# Tuning a two-helix minibinder against Gp11

The target is the protein Gp11, or possibly one domain of it. Its site combines a face of β-strands, carrying both hydrophobic and charged side chains, with a neighbouring loop.

Target sequence: MTEADLYPHLAHLAGGQVYPYVAPLLDGRPSVALPWVVFSLISSVSADVMGGQAESSVSVQIDVYAGTVTQARQIRQDAREAIMLLAPGSVSEMQDYIPENRCYRATLEFQVTV

Starting binder, 68 residues: NEHIEHIKQFIVFLRRLIFDLRKALKKTTDKDARKIIREIIKILEKILSRAAEILSKERGEEFLKENN

Predicted structure:
Amino acid sequence: MTEADLYPHLAHLAGGQVYPYVAPLLDGRPSVALPWVVFSLISSVSADVMGGQAESSVSVQIDVYAGTVTQARQIRQDAREAIMLLAPGSVSEMQDYIPENRCYRATLEFQVTV
Amino acid sequence: NEHIEHIKQFIVFLRRLIFDLRKALKKTTDKDARKIIREIIKILEKILSRAAEILSKERGEEFLKENN
Repeated sequence: MTEADLYPHLAHLAGGQVYPYVAPLLDGRPSVALPWVVFSLISSVSADVMGGQAESSVSVQIDVYAGTVTQARQIRQDAREAIMLLAPGSVSEMQDYIPENRCYRATLEFQVTV
Repeated sequence: NEHIEHIKQFIVFLRRLIFDLRKALKKTTDKDARKIIREIIKILEKILSRAAEILSKERGEEFLKENN
């Protein structure tokens, strides 16, 4: 699984502001207005308790940044629904507030067997 | 190209570590432990921001080389 395999499923989120690994920057700061989405492909760790699946699974982390926790959670829910066709496993969700950026972050992590 | 992949791998490592510490923080009730975890997360977020700047710059330089 590559970024190009995942992106089409997410491309509609946050008004199309969906980026691999990092948001666009201008002078070291995000150049896009909230909300936006960042996704990262995390290689499966072979030391995971699911050893046999590590050979064929990819962990994905999706971070939603938004001006309210409600908006962040909604976009994360939209992301979760959008990736259902990938048959995701080990789904995990978490949210927090980032004071330095004055924004909320809603995170979705899951695994895809390939 | 090889250094871009290493920077990307480092960003992935940082995002995973921050996520795990965010989970640990939610489960931790000891005030001193919580303070230390918050300080570590703050440092890691700064390092992540620096790595993101490097990746953004490297992608821009590679694009310019390909179009020249």

Every structure and outcome here is computed, with a model judging each interface, and nothing is measured. Each round mutates the working design, the best so far, and is compared with it.

## 1. What does Ser56Tyr/Leu64Phe do on the second helix?

Prediction: The modelled interface improves. Ser56 only grazes target Leu25, whereas tyrosine packs against both Pro24 and Leu25. Leu64 has no lasting contact, while phenylalanine lies along target Tyr19, Pro20 and Val22 through Pro24. Covering this hydrophobic loop plausibly helps, though neither mutation can take sole credit. Both enter the working design.

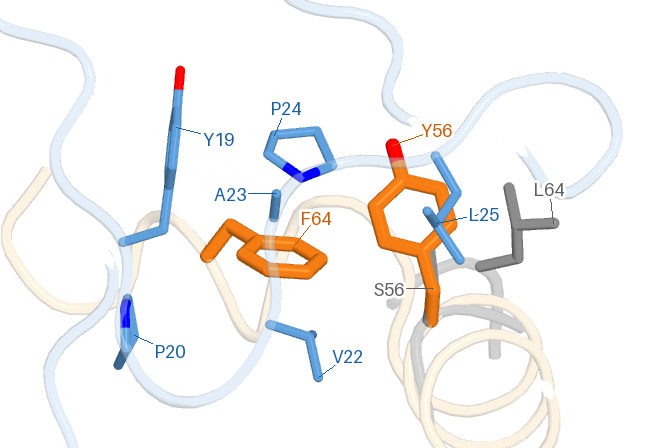
Ser56Tyr/Leu64Phe beside target Tyr19, Pro20 and Val22 through Leu25, with old side chains gray, new ones orange and target residues blue. Each close-up shows one of several predicted models, with close polar atoms joined by dashes; the discussion ignores those that don't recur across predictions.

## 2. How does Lys23Arg/Glu66Met fare?

Prediction: It ranks worse. Position 23, on the first helix, rests on target Met94 either way. In the binder's tail, Met66 reaches target Glu3, Tyr7 and Pro20, where glutamate had no steady partner. Losses elsewhere may outweigh that gain, including hydrogen bonds from binder Arg15 to target Tyr65 and from binder Lys26 to the target's Gln95 backbone. The pair is dropped.

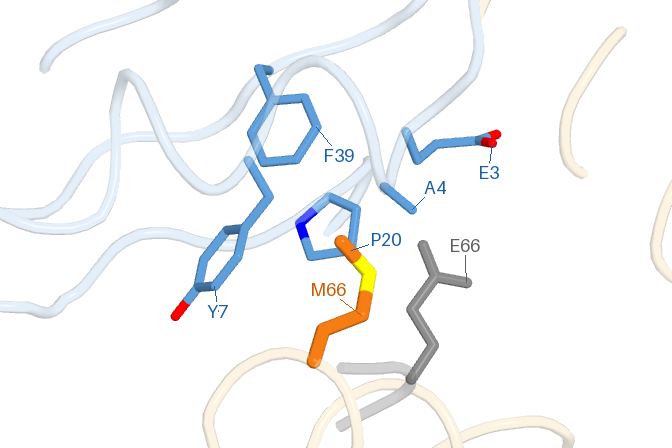
Glu66Met near target Glu3, Tyr7 and Pro20.

## 3. What happens with Arg16Lys on the first helix?

Prediction: This swap scores above the working design. Lysine keeps the positive charge and the packing on target Ile42, but in this model lacks arginine's salt bridge to target Glu109. Next door, binder Arg15 gains a hydrogen bond to target Ser40. With other contacts also lost, the cause is unclear. Lys16 stays.

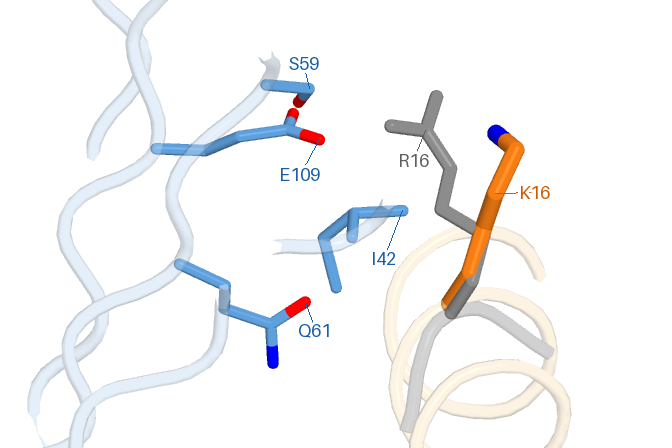
Arg16Lys with target Ile42, Gln61 and Glu109.

## 4. Where does Ile11Val/Ala52Gln rank?

Prediction: It ranks better. Position 11, on the first helix, only brushes the target loop before and after. On the second helix, Gln52 keeps alanine's packing on target Val22 and adds a hydrogen bond to the Tyr21 backbone. Binder Arg15 leaves that backbone and bonds to the backbone of target Val38. Glutamine may be taking over at the loop while Arg15 settles onto the strands. Both mutations are kept.

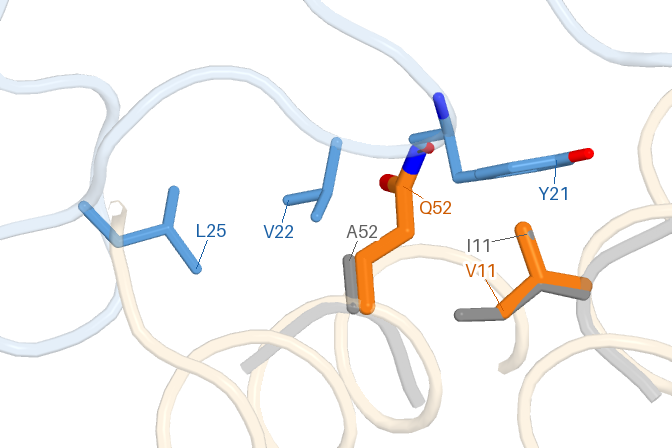
Ile11Val/Ala52Gln beside target Tyr21, Val22 and Leu25.

## 5. What comes of Lys23Val/Phe64Ile?

Prediction: The ranking hardly moves. Lys23 sits lightly against target Ser92, Met94 and Glu109 here, and valine just skims Met94. Ile64 retains phenylalanine's contact with target Tyr19 and trades Pro20 for Pro24, suggesting that an aromatic ring is optional. Neither is adopted.

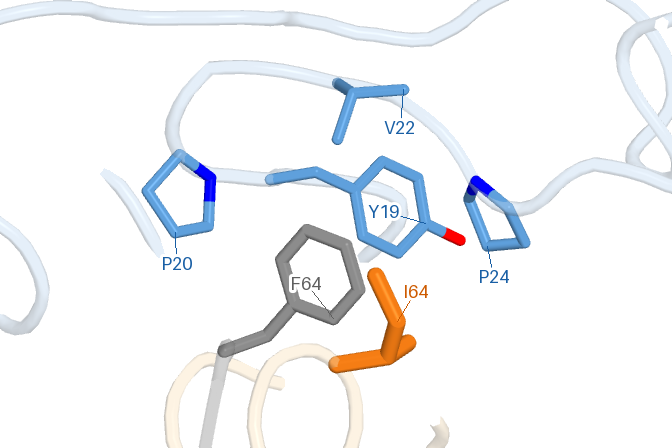
Phe64Ile near target Tyr19, Pro20 and Pro24.

## 6. How does the complex respond to Arg22Phe/Asn68Arg?

Prediction: The pair is predicted to destabilize it greatly. Arg22, on the first helix, forms salt bridges with target Asp63 and Asp96 and a hydrogen bond with Thr107. Phenylalanine still packs on target Met94 and Asp96 but cannot supply those polar bonds. At the binder's end, position 68 merely loses a faint touch on target Tyr7, so Arg22's removal is the likelier cause. Both are discarded.

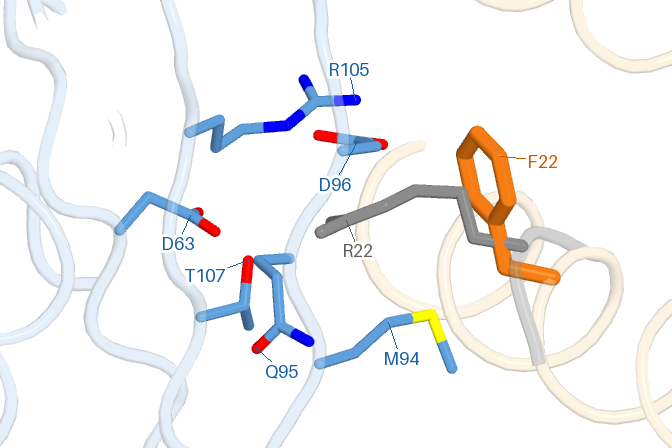
Arg22Phe among target Asp63, Met94, Asp96, Arg105 and Thr107.

## 7. Does Glu61Pro/Phe63Leu shift the ranking?

Prediction: It stays about level. Late in the second helix, neither glutamate nor proline at 61 holds on to the target. Phe63 packs on target Pro20, while leucine only brushes Pro20 and Val22. This edge of the interface seems tolerant, and the working design stands.

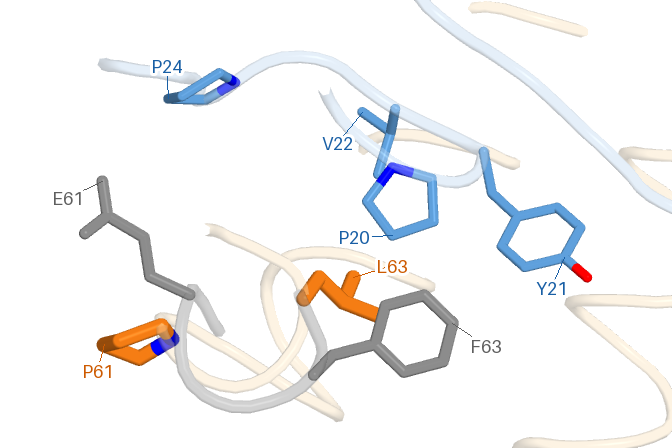
Glu61Pro/Phe63Leu near target Pro20 through Val22 and Pro24.

## 8. What is the effect of Tyr56Phe/Phe64Ala?

Prediction: The modelled interface is essentially unchanged. Phe56 covers target Val22, Pro24 and Leu25 just as tyrosine does, so the hydroxyl looks dispensable. Ala64 gives up the packing on target Tyr19 and Pro20 at no apparent cost, hinting that position 56 mattered more in round 1. Neither is retained.

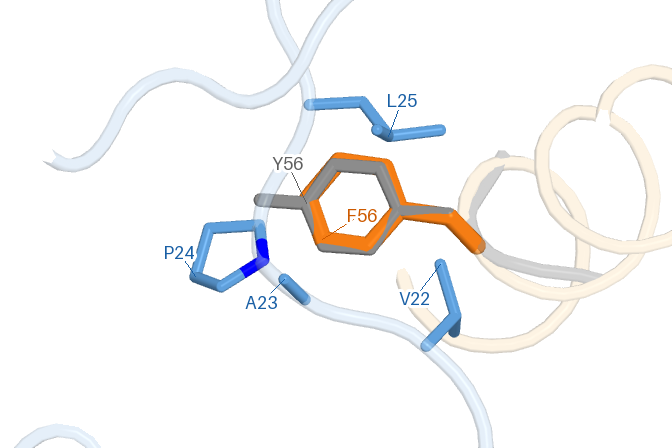
Tyr56Phe against target Val22 through Leu25.

## 9. How does Val12Ala/Lys26Ala score?

Prediction: It scores far above the working design. On the first helix, Ala12 keeps valine's contact with target Ile42 but releases Tyr21, on which binder Val11 now packs. Ala26 only skims target Met94, where lysine packed. Binder Arg15 and Lys16 gain backbone-mediated hydrogen bonds with target Gln61, although binder Lys8 loses its salt bridge to target Glu3. Smaller side chains may let the helix seat more snugly, but their separate effects are unknown. Both carry forward.

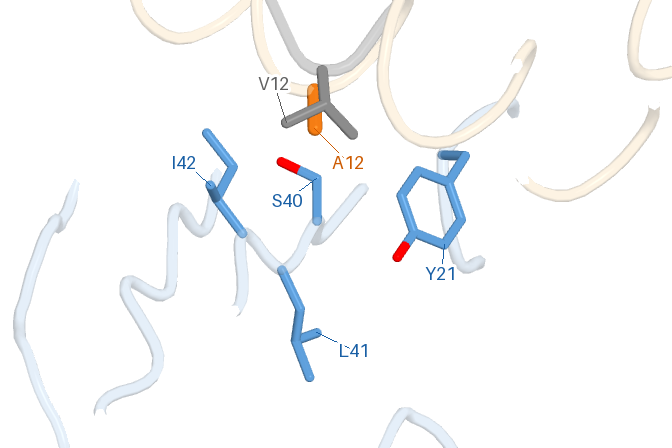
Val12Ala beside target Tyr21 and Ser40 through Ile42.

## 10. What follows from Gly60Gln/Phe63Ala?

Prediction: The modelled interface deteriorates. Neither second-helix position has a steady target contact in these models, before or after. Yet binder Arg15 loses its hold on target Val38 and Ser40. The effect seems indirect, and local contacts do not explain it. The pair is set aside.

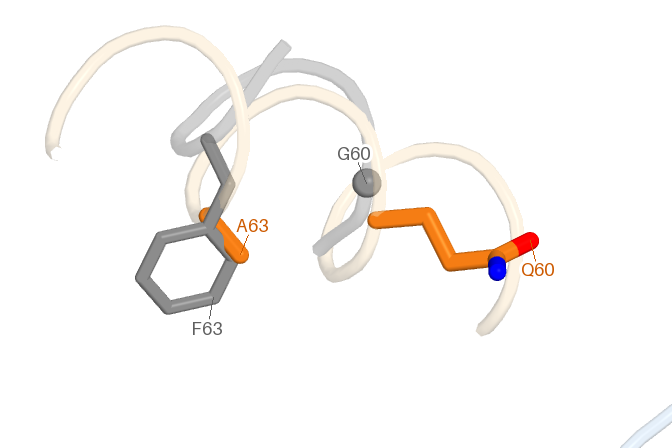
Gly60Gln/Phe63Ala, with no target residue close enough to draw.

## 11. What does Arg22Asp/Leu55Ile change?

Prediction: The design ranks worse. Aspartate forfeits Arg22's salt bridges and hydrogen bond, and puts a negative charge beside target Asp96, which is probably repulsive. On the second helix, Ile55 keeps leucine's contact with target Val22 but loses Tyr21. Binder Arg15 also leaves target Val38 and Ser40 and sits near the like-charged Arg105. Neither mutation is kept.

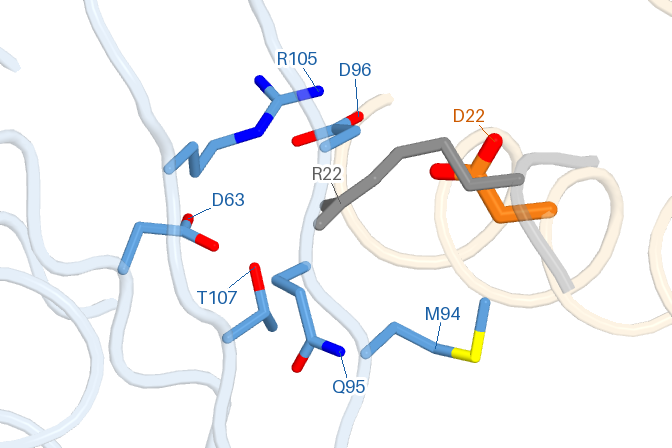
Arg22Asp with target Asp63, Asp96, Arg105 and Thr107.

## 12. How does Lys8Gln/Arg15Ala compare?

Prediction: It scores below the working design. Both mutations lie on the first helix, where Gln8 packs on target Tyr21 as lysine does. Ala15 retains only its own backbone's hydrogen bond to target Gln61. Gone are arginine's salt bridge to target Asp63 and its bonds to Ser40 and the Val38 and Gln61 backbones, the likely source of the decline. The working design is unchanged.

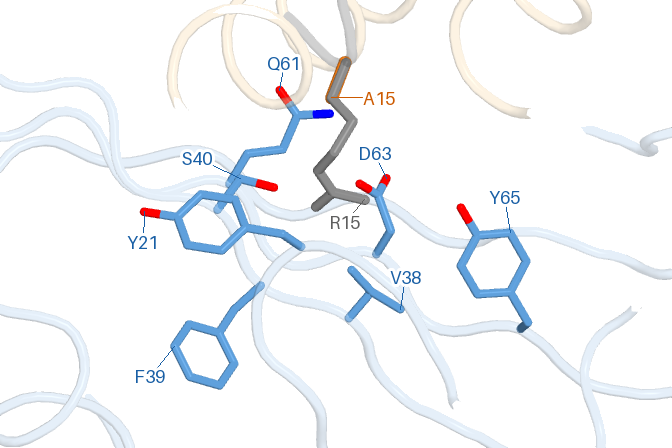
Arg15Ala facing target Val38, Ser40, Gln61 and Asp63.

## 13. Does Arg38Lys make a difference?

Prediction: The two designs rank about equally. Neither residue at this second-helix position makes lasting contact with the target, and the charge is conserved. Arg38 remains.

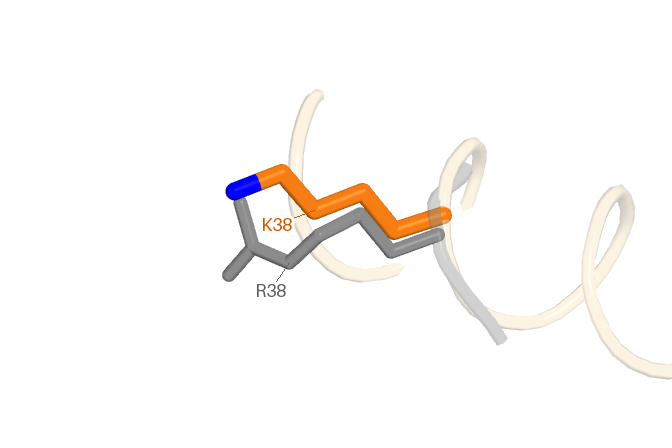
Arg38Lys, with no target residue within drawing range.

## 14. What results from Arg22Lys/Leu55Asn?

Prediction: The modelled interface deteriorates sharply. Lys22 keeps the salt bridge to target Asp96 but loses Asp63, Thr107 and the packing on Met94. A lone amine apparently cannot span the partners that arginine's broad guanidinium group reaches. Polar Asn55 also loses leucine's contact with target Val22, so the blame may be shared. Both are rejected.

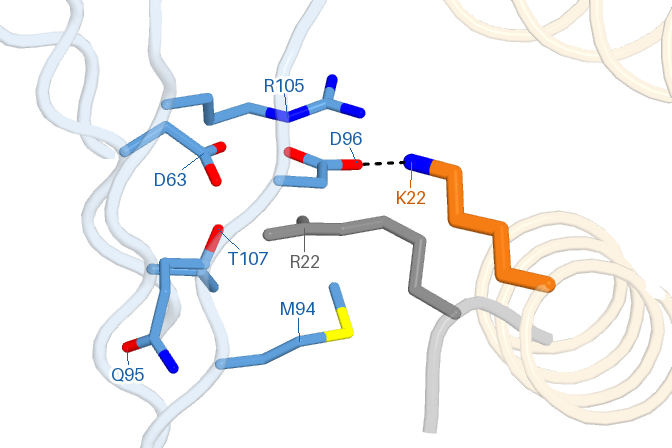
Arg22Lys among target Asp63, Met94, Asp96 and Thr107.

## 15. Where does Lys8Gln/Arg59Gln land?

Prediction: It roughly ties with the working design. Gln8 again packs on target Tyr21, which supports Arg15Ala as the cause in round 12. On the second helix, Gln59 loses arginine's hydrogen bond to the target's Pro20 backbone without an evident penalty. Neither is taken up.

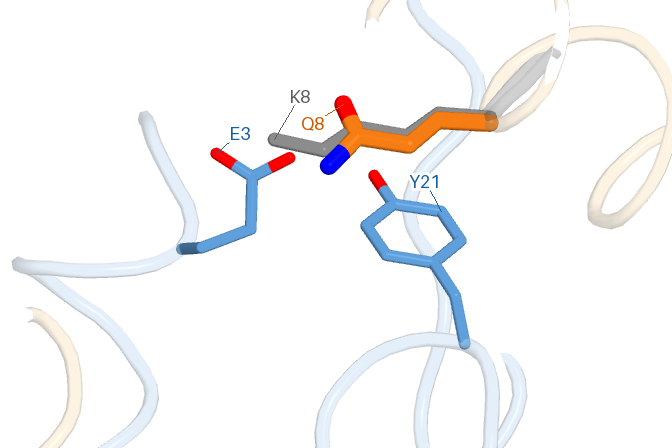
Lys8Gln near target Glu3 and Tyr21.

## 16. What does Phe13Tyr do on the first helix?

Prediction: There is little change. Phenylalanine grazes target Ile42 and tyrosine packs against it, but the closer contact brings no clear benefit. Phe13 stays.

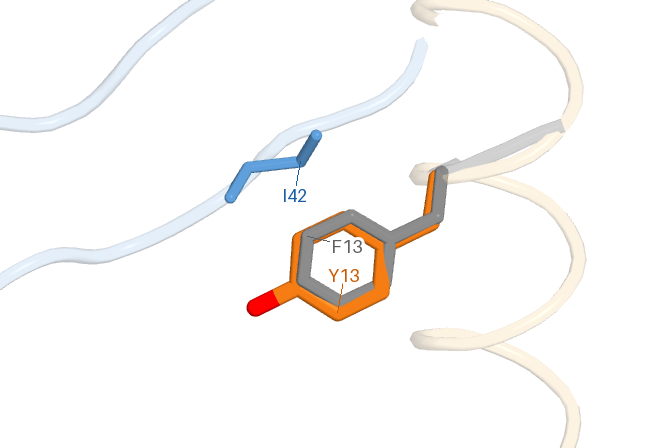
Phe13Tyr beside target Ile42.

## What this target wants from a binder

The best design is the one from round 9, carrying Ile11Val/Val12Ala/Arg16Lys/Lys26Ala/Ala52Gln/Ser56Tyr/Leu64Phe. It ranks far better than the start, and its interface is predicted with confidence.

Final sequence: NEHIEHIKQFVAFLRKLIFDLRKALAKTTDKDARKIIREIIKILEKILSRAQEILYKERGEEFFKENN

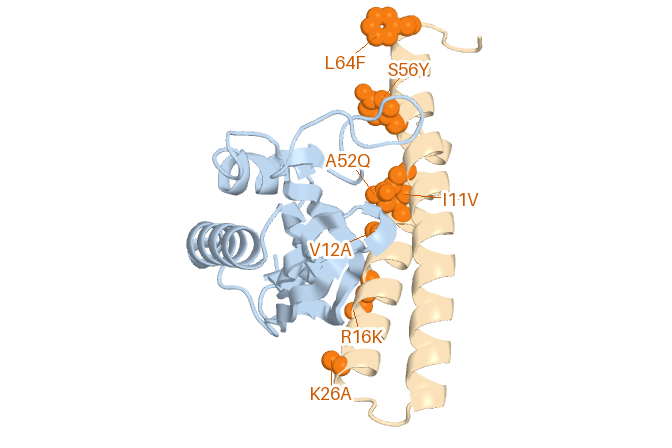
The final complex, target pale blue and binder pale orange, with side chains that differ from the start as orange spheres.

On the strands, the predictions favor arginines at binder positions 15 and 22. Arg15 ties into target Val38, Ser40, Gln61 and Asp63, while Arg22 links Asp63, Asp96 and Thr107. Around them, the models favor lysine at 16 and, as a pair, alanines at 12 and 26. Binder Phe19, on target Met94, and Glu45, paired with target Arg105, also contribute contacts but were never varied.

On the target loop from Tyr21 to Leu25, the predictions favor an aromatic ring at binder position 56, leucine at 55 and a glutamine at 52 that reaches the backbone. Binder positions 8, 13, 38, 59 and 64 appear more forgiving.

The changes to avoid are those that remove either central arginine or disturb Arg15's seating. Every variant replacing Arg22 ranks worse, even with lysine, though each carries a second mutation. Extra contacts at the margins do not by themselves improve predicted binding.